Interviewer: The starting design is a nanobody, numbered sequentially along its chain, against a DUF721 domain-containing protein from Bacteroidota.

The target sequence is MNEFSRTNEKKISQVFHELLRAYGISRQYDEYRLKSEWENVVGKSIAEQTLSLVIEKEVLFVKLKSPSLRQELAYAKTRLMNALNKSVGKELIREIVFN

The nanobody sequence is EVQLVESGGGLVQAGDSLRLSCTASGRTLSDYAVAWFRQAPGKEREFVSVIYRSDGSTDYADSVRGRFSISADSAKNTVYLQMNSLKPEDTAVYYCAVSQFQYLSPRGLGYYADHWGQGTQVTVSS

Structure prediction before any mutation:
Amino acid sequence: MNEFSRTNEKKISQVFHELLRAYGISRQYDEYRLKSEWENVVGKSIAEQTLSLVIEKEVLFVKLKSPSLRQELAYAKTRLMNALNKSVGKELIREIVFN
Amino acid sequence: EVQLVESGGGLVQAGDSLRLSCTASGRTLSDYAVAWFRQAPGKEREFVSVIYRSDGSTDYADSVRGRFSISADSAKNTVYLQMNSLKPEDTAVYYCAVSQFQYLSPRGLGYYADHWGQGTQVTVSS
Repeated sequence: MNEFSRTNEKKISQVFHELLRAYGISRQYDEYRLKSEWENVVGKSIAEQTLSLVIEKEVLFVKLKSPSLRQELAYAKTRLMNALNKSVGKELIREIVFN
Repeated sequence: EVQLVESGGGLVQAGDSLRLSCTASGRTLSDYAVAWFRQAPGKEREFVSVIYRSDGSTDYADSVRGRFSISADSAKNTVYLQMNSLKPEDTAVYYCAVSQFQYLSPRGLGYYADHWGQGTQVTVSS
């Protein structure tokens, strides 16, 4: 009797899950691209002293080998963020945190 | 990979001028910060000058400010250090260094530069 109503519930659920899947895949791809562009933006020397890069909720968390390098990059935080977003062609991150 | 070759060093007298060249191969210098450092025997390597290719800004160590001038020629993929009014204390091996990260301080360039040349000797006799 409610075949139309049940069919609409399935369509809405399917579209919602496809949107979530597509969003998740696109976000993972963009994060991969940003991490792979790190060395192209900061150069080999800084990349070799980078211990980890993690992106959560549009925040890039960077762990660096030395406190002096952390200070150098922290001074240039805004310009570094802009260079990284430009390298991936979108505003992927809105903040950088140095651990 | 970038390879850097310095040239233009030599033996001169106090008051003379020299122009050093740093020429890159493999990659263009247009996207680099390019710096000169020097090292006298028994001394630590010290900053001389930098040109930031992103905005063209320059900086100099106080000991050379007003006597040395850094410039770039993108067509030749070369950065120059014009050294005027040379003094015996300018005697050193001069090194070219580059960083892809164009926002490093002069001091940071000494620690985090990506590539260094082999150096060119400058000797200033009194």

How does it sit?

Designer: It reaches a mostly helical surface through its CDR3 loop. The binder's F101 lies in a hydrophobic patch, with Y103 and L104 packing nearby, while S105 and Y112 make hydrogen bonds. At either end of this stretch, Q100 hydrogen-bonds to the backbone of target N40, and D114 to that of target K44 and S45. Every structure and binding outcome here is a computed prediction, not a measurement.

Interviewer: Can I order F101A without worrying about losing binding?

Designer: No, predicted binding drops sharply. The phenylalanine rests against target V42, I46, L73, A76 and L80, and with alanine no reliable pose emerges. A methyl group probably leaves too much of that patch uncovered.

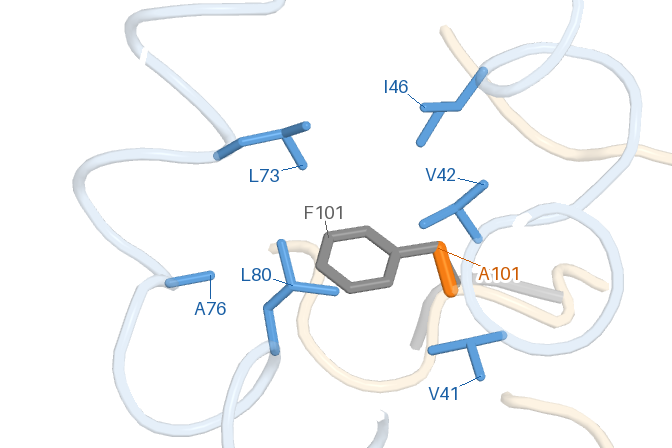
F101A beside target V42, I46, L73 and L80, with the old side chain gray, the new one orange and target residues blue. These views use one predicted model apiece and draw its polar contacts as dashes; some don't hold up in repeat predictions, and the text doesn't count them.

Interviewer: Is this binder improved by Y112T?

Designer: It appears not; predicted binding is far worse. The tyrosine packs against target Q49 and L69 and hydrogen-bonds to S66, S68 and the L69 backbone, while its own backbone bonds to S45. The threonine mutant cannot be placed confidently, perhaps because its hydroxyl lacks the reach.

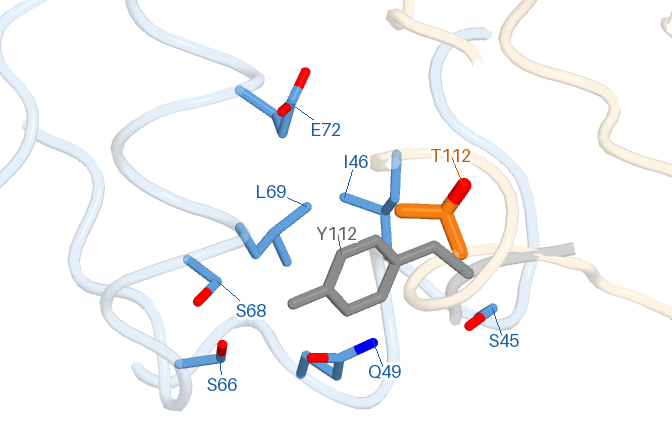
Y112T with target S45, Q49, S66, S68 and L69.

Interviewer: Is G108S likely to gain or lose affinity?

Designer: It is predicted to lose affinity. The glycine only grazes target E72, whereas serine packs against it and forms a hydrogen bond. However, the binder's Y112 loses its packing on target Q49, so the new bond may come at the expense of the loop's fit.

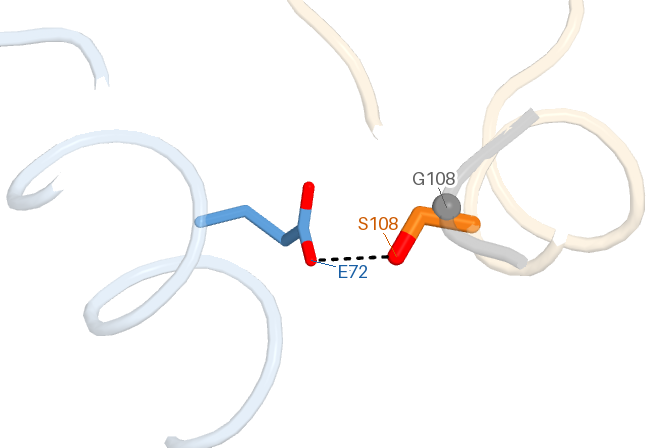
G108S with target E72.

Interviewer: Could I order L104I and expect to keep binding?

Designer: Yes, predicted binding improves, making this the best design so far. Leucine packs against target I46 and E72, yet isoleucine merely brushes E72, so these contacts don't explain the gain. Branching nearer the backbone might favor a useful loop shape. Further mutants carry I104.

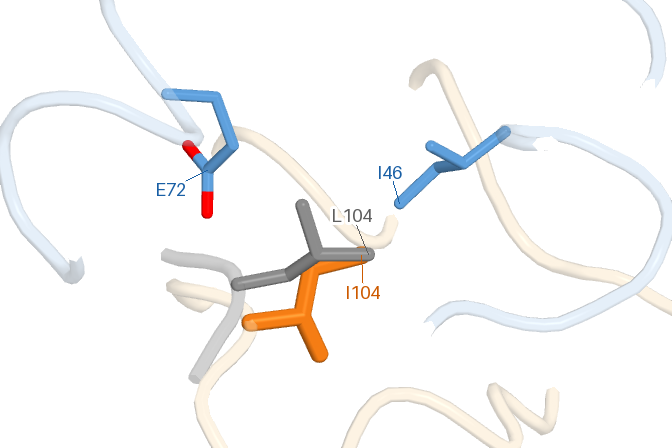
L104I with target I46 and E72.

Interviewer: Does F101Y improve on that?

Designer: It appears not; predicted binding stays about level, so F101 remains. Both rings contact target V42, I46 and L73, and tyrosine trades A76 for L80. The patch seems to tolerate the hydroxyl without rewarding it.

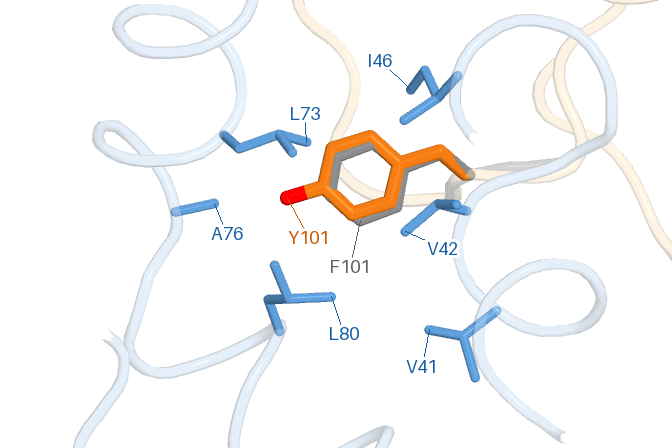
F101Y with target V42, I46, L73, A76 and L80.

Interviewer: How would you assess affinity with F101V?

Designer: A large loss is predicted, and the complex has no dependable pose. Valine is hydrophobic but probably too short to span target V42, I46, L73 and A76 as the ring does.

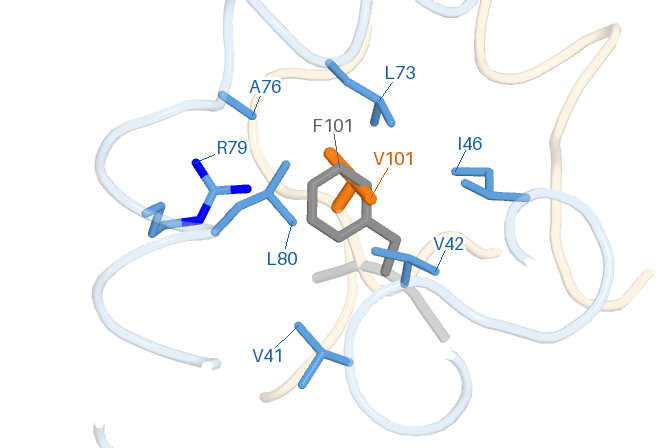
F101V with target V42, I46, L73 and A76.

Interviewer: Can I order F101L without risking binding?

Designer: No, binding is expected to fall steeply. The ring's close packing gives way to glancing contact with target V41, V42, I46 and L73. Even a sizeable aliphatic side chain seems a poor substitute for a broad, flat ring.

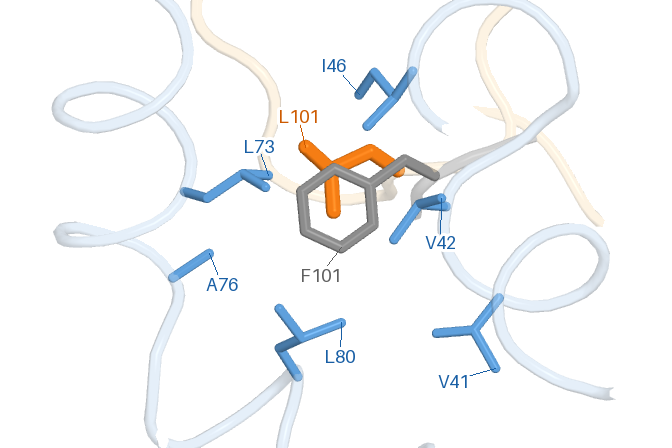
F101L with target V41, V42, I46 and L73.

Interviewer: Is the binder any better with Y112N?

Designer: No, it is modelled as far worse. Asparagine keeps the backbone bond to target S45 and gains a hydrogen bond to Q49. It gives up the packing on I46, Q49 and L69 and the bonds to S66, S68 and L69, apparently a poor exchange.

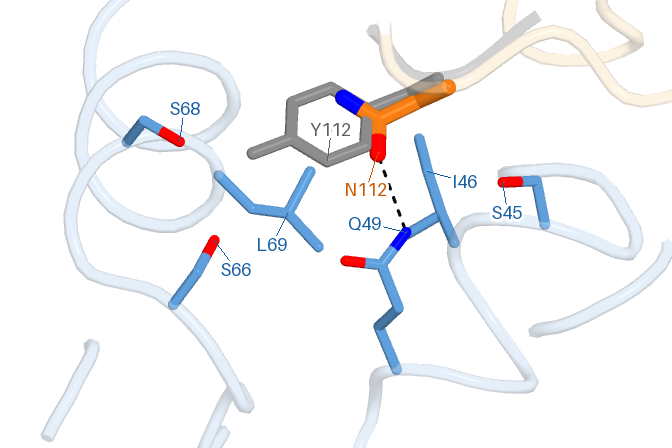
Y112N with target S45, I46, Q49, S66, S68 and L69.

Interviewer: Would A113R gain or lose affinity?

Designer: It is predicted to lose heavily. Alanine has only faint contact with target S45, and with arginine the pose is uncertain. A larger side chain may disturb the neighboring binder residues Y112 and D114, which both hydrogen-bond to the target.

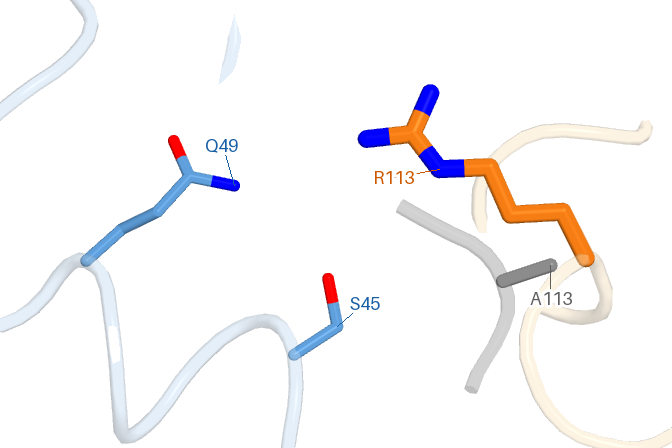
A113R with target S45 and Q49.

Interviewer: Is Y103S safe to order, as far as binding goes?

Designer: Yes, predicted binding holds about steady, though the mutation isn't kept. Serine packs against target R79 just as tyrosine does, and the binder's Y112 loses its bond to target S66. The tyrosine at 103 seems to add little.

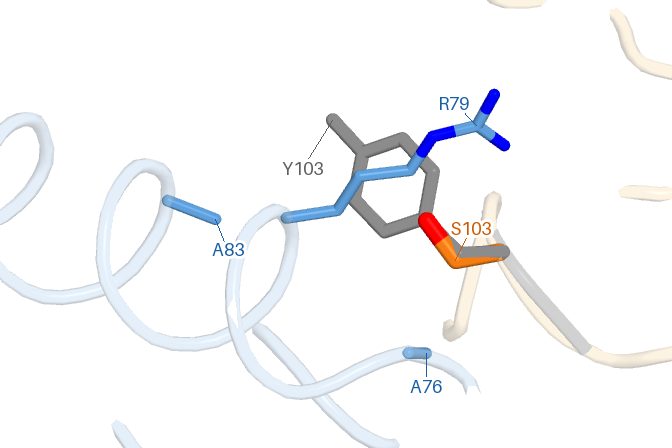
Y103S with target A76, R79 and A83.

Interviewer: Does F101E make a better binder?

Designer: It appears not; predicted binding is much worse, with no trustworthy pose. Glutamate would put a charge where the ring meets target V42, I46, L73 and A76, whose side chains cannot compensate it for shedding water.

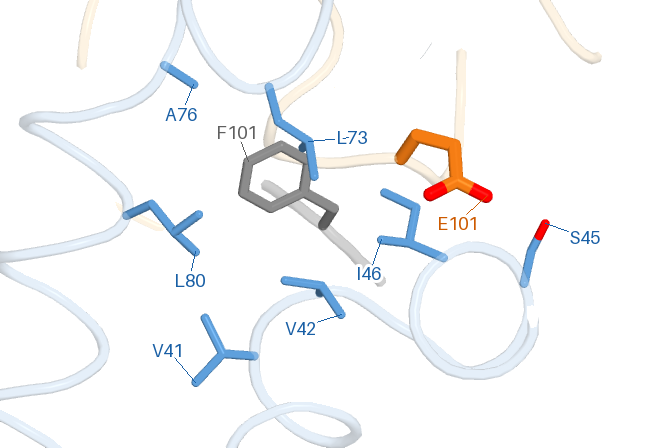
F101E with target V42, I46, L73 and A76.

Interviewer: Which way is affinity likely to go with Y103F?

Designer: A gain is predicted, and this becomes the best design so far, carrying F103 with I104. The ring still packs against target R79 and now reaches L80 and A83. Without the hydroxyl, it probably settles more easily onto those nonpolar residues. The binder's Y112 again loses its bond to target S66, which suggests that bond is dispensable.

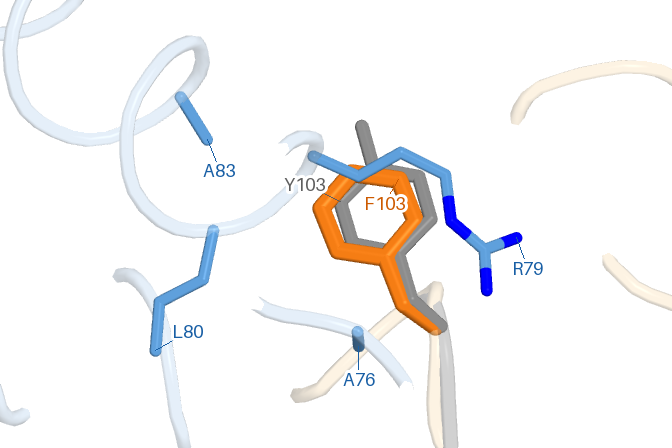
Y103F with target R79, L80 and A83.

Interviewer: Can I order Y112V without worrying about binding?

Designer: No, expect a large drop. In the best design so far, the tyrosine packs against target I46, Q49, L69 and E72 and hydrogen-bonds to S68 and the L69 backbone. Valine yields no convincing pose, presumably because it lacks both the ring's surface and its hydroxyl.

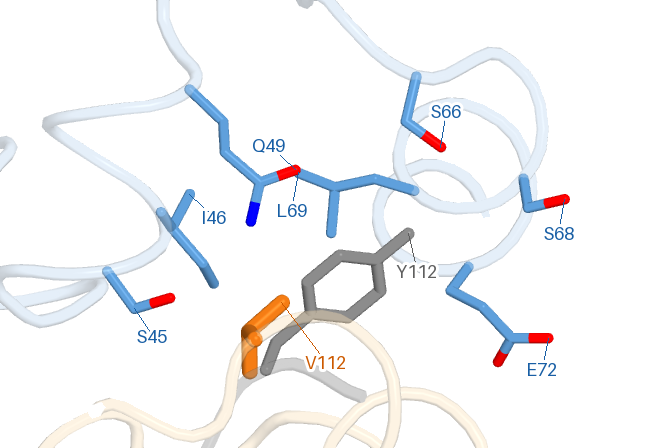
Y112V with target I46, Q49, S68, L69 and E72.

Interviewer: Is the design improved by A113T?

Designer: It appears not; predicted binding worsens greatly and no pose is reliable. Alanine's light touch on target S45 doesn't explain this. Since threonine and arginine both fare badly, the loop may need a small residue here.

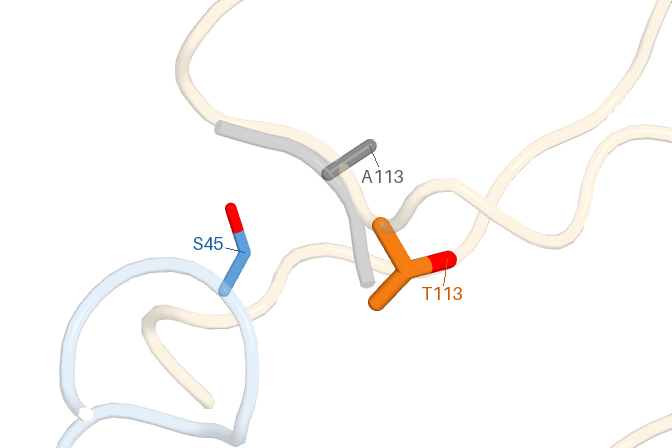
A113T laid onto the earlier design's pose, with target S45.

Interviewer: What is your assessment of affinity with F101W?

Designer: It is predicted to fall, though less than with the nonaromatic replacements. Tryptophan keeps target V42, I46 and L73, adds V41 and L80, and loses A76. Meanwhile the binder's F103 comes off target L80 and A83, so the bigger ring probably crowds its neighbor.

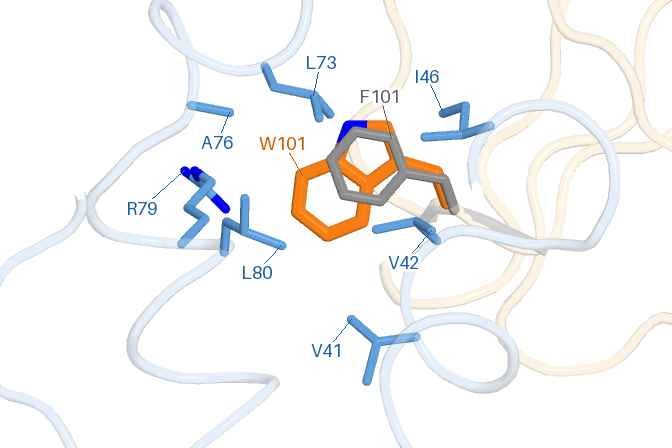
F101W with target V41, V42, I46, L73, A76 and L80.

Interviewer: Could I order F101Q and count on keeping binding?

Designer: No, modelled binding is far weaker, and the mutant has no clear placement. Glutamine is uncharged, but its flexible, polar side chain is probably still a poor match for the hydrophobic surface the ring covers.

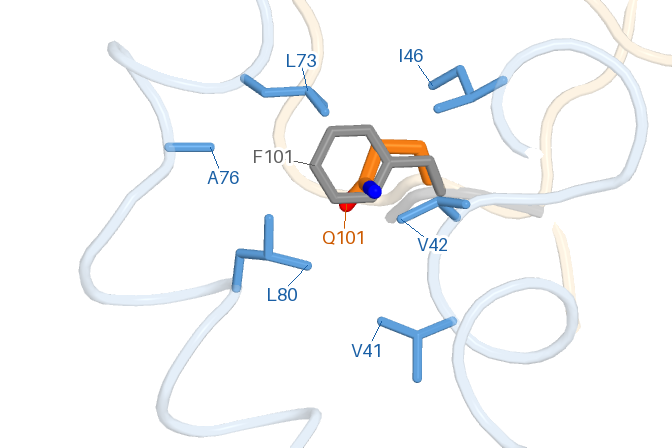
F101Q laid onto the earlier design's pose, with target V42, I46, L73 and A76.

Interviewer: Does S105A improve the binder?

Designer: It appears not; predicted binding falls a long way. Serine hydrogen-bonds to target E72 through both backbone and side chain, while alanine makes no lasting contact. The pose shifts, and the binder's Y112 loses its bond to target S68. The serine hydroxyl likely helps hold the loop in register.

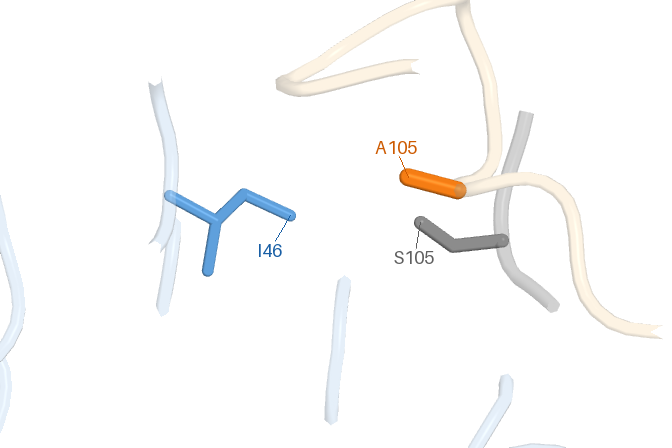
S105A with target I46, the old binder laid onto the new pose.

Interviewer: Is Y112K likely to gain affinity or lose it?

Designer: A large loss is predicted, with no credible pose. Lysine is long, but a flexible, charged chain probably cannot reproduce the ring's packing on target I46, Q49, L69 and E72 or position a hydrogen bond to S68 as well.

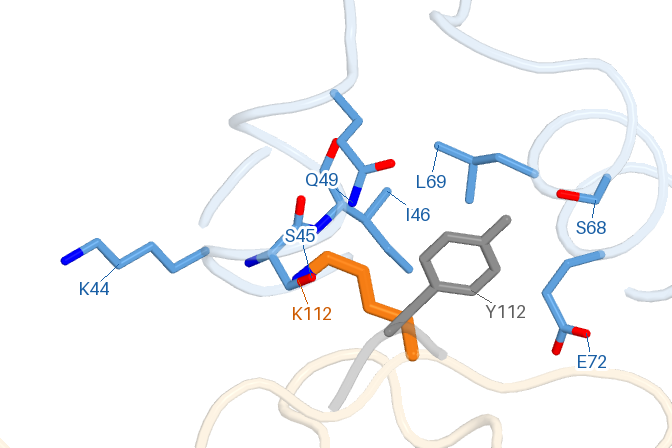
Y112K laid onto the earlier design's pose, with target I46, Q49, S68, L69 and E72.

Interviewer: Which design is best overall?

Designer: The one carrying Y103F and L104I. It is predicted to bind far better than the starting design, and its interface is modelled with confidence.

Its sequence is EVQLVESGGGLVQAGDSLRLSCTASGRTLSDYAVAWFRQAPGKEREFVSVIYRSDGSTDYADSVRGRFSISADSAKNTVYLQMNSLKPEDTAVYYCAVSQFQFISPRGLGYYADHWGQGTQVTVSS

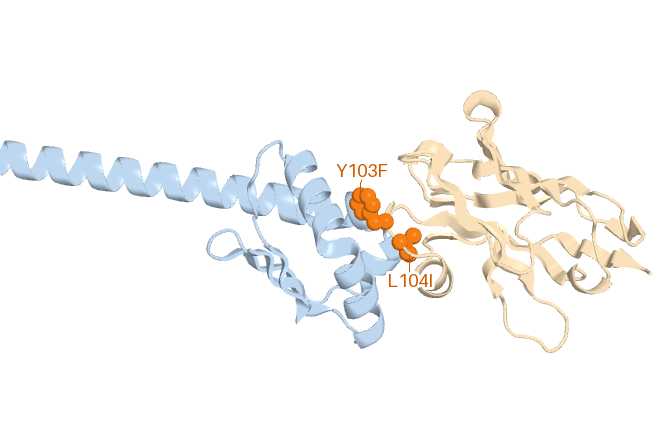
The final complex, with the target pale blue, the binder pale orange and the side chains of F103 and I104 as orange spheres.

Interviewer: What does this target want from a binder?

Designer: The predictions favor aromatic rings on CDR3, supported by well-placed hydrogen bonds. Binder position 101 needs phenylalanine or tyrosine against target V42, I46 and L73. Position 112 needs tyrosine, which combines packing around target I46, Q49 and L69 with hydrogen bonding to S68 and the L69 backbone. Phenylalanine at 103 extends the packing to target L80 and A83, and serine at 105 secures target E72. Isoleucine is preferred to leucine at 104, for reasons the contacts leave open. Q100 and D114 keep their bonds to the target backbone, though no mutant tests them.

The predictions disfavor aliphatic, polar nonaromatic or oversized side chains at 101, every replacement tried at 112, and removing the hydroxyl at 105. They also favor leaving G108 and A113 small, since a residue with little direct contact can still matter to how the loop fits.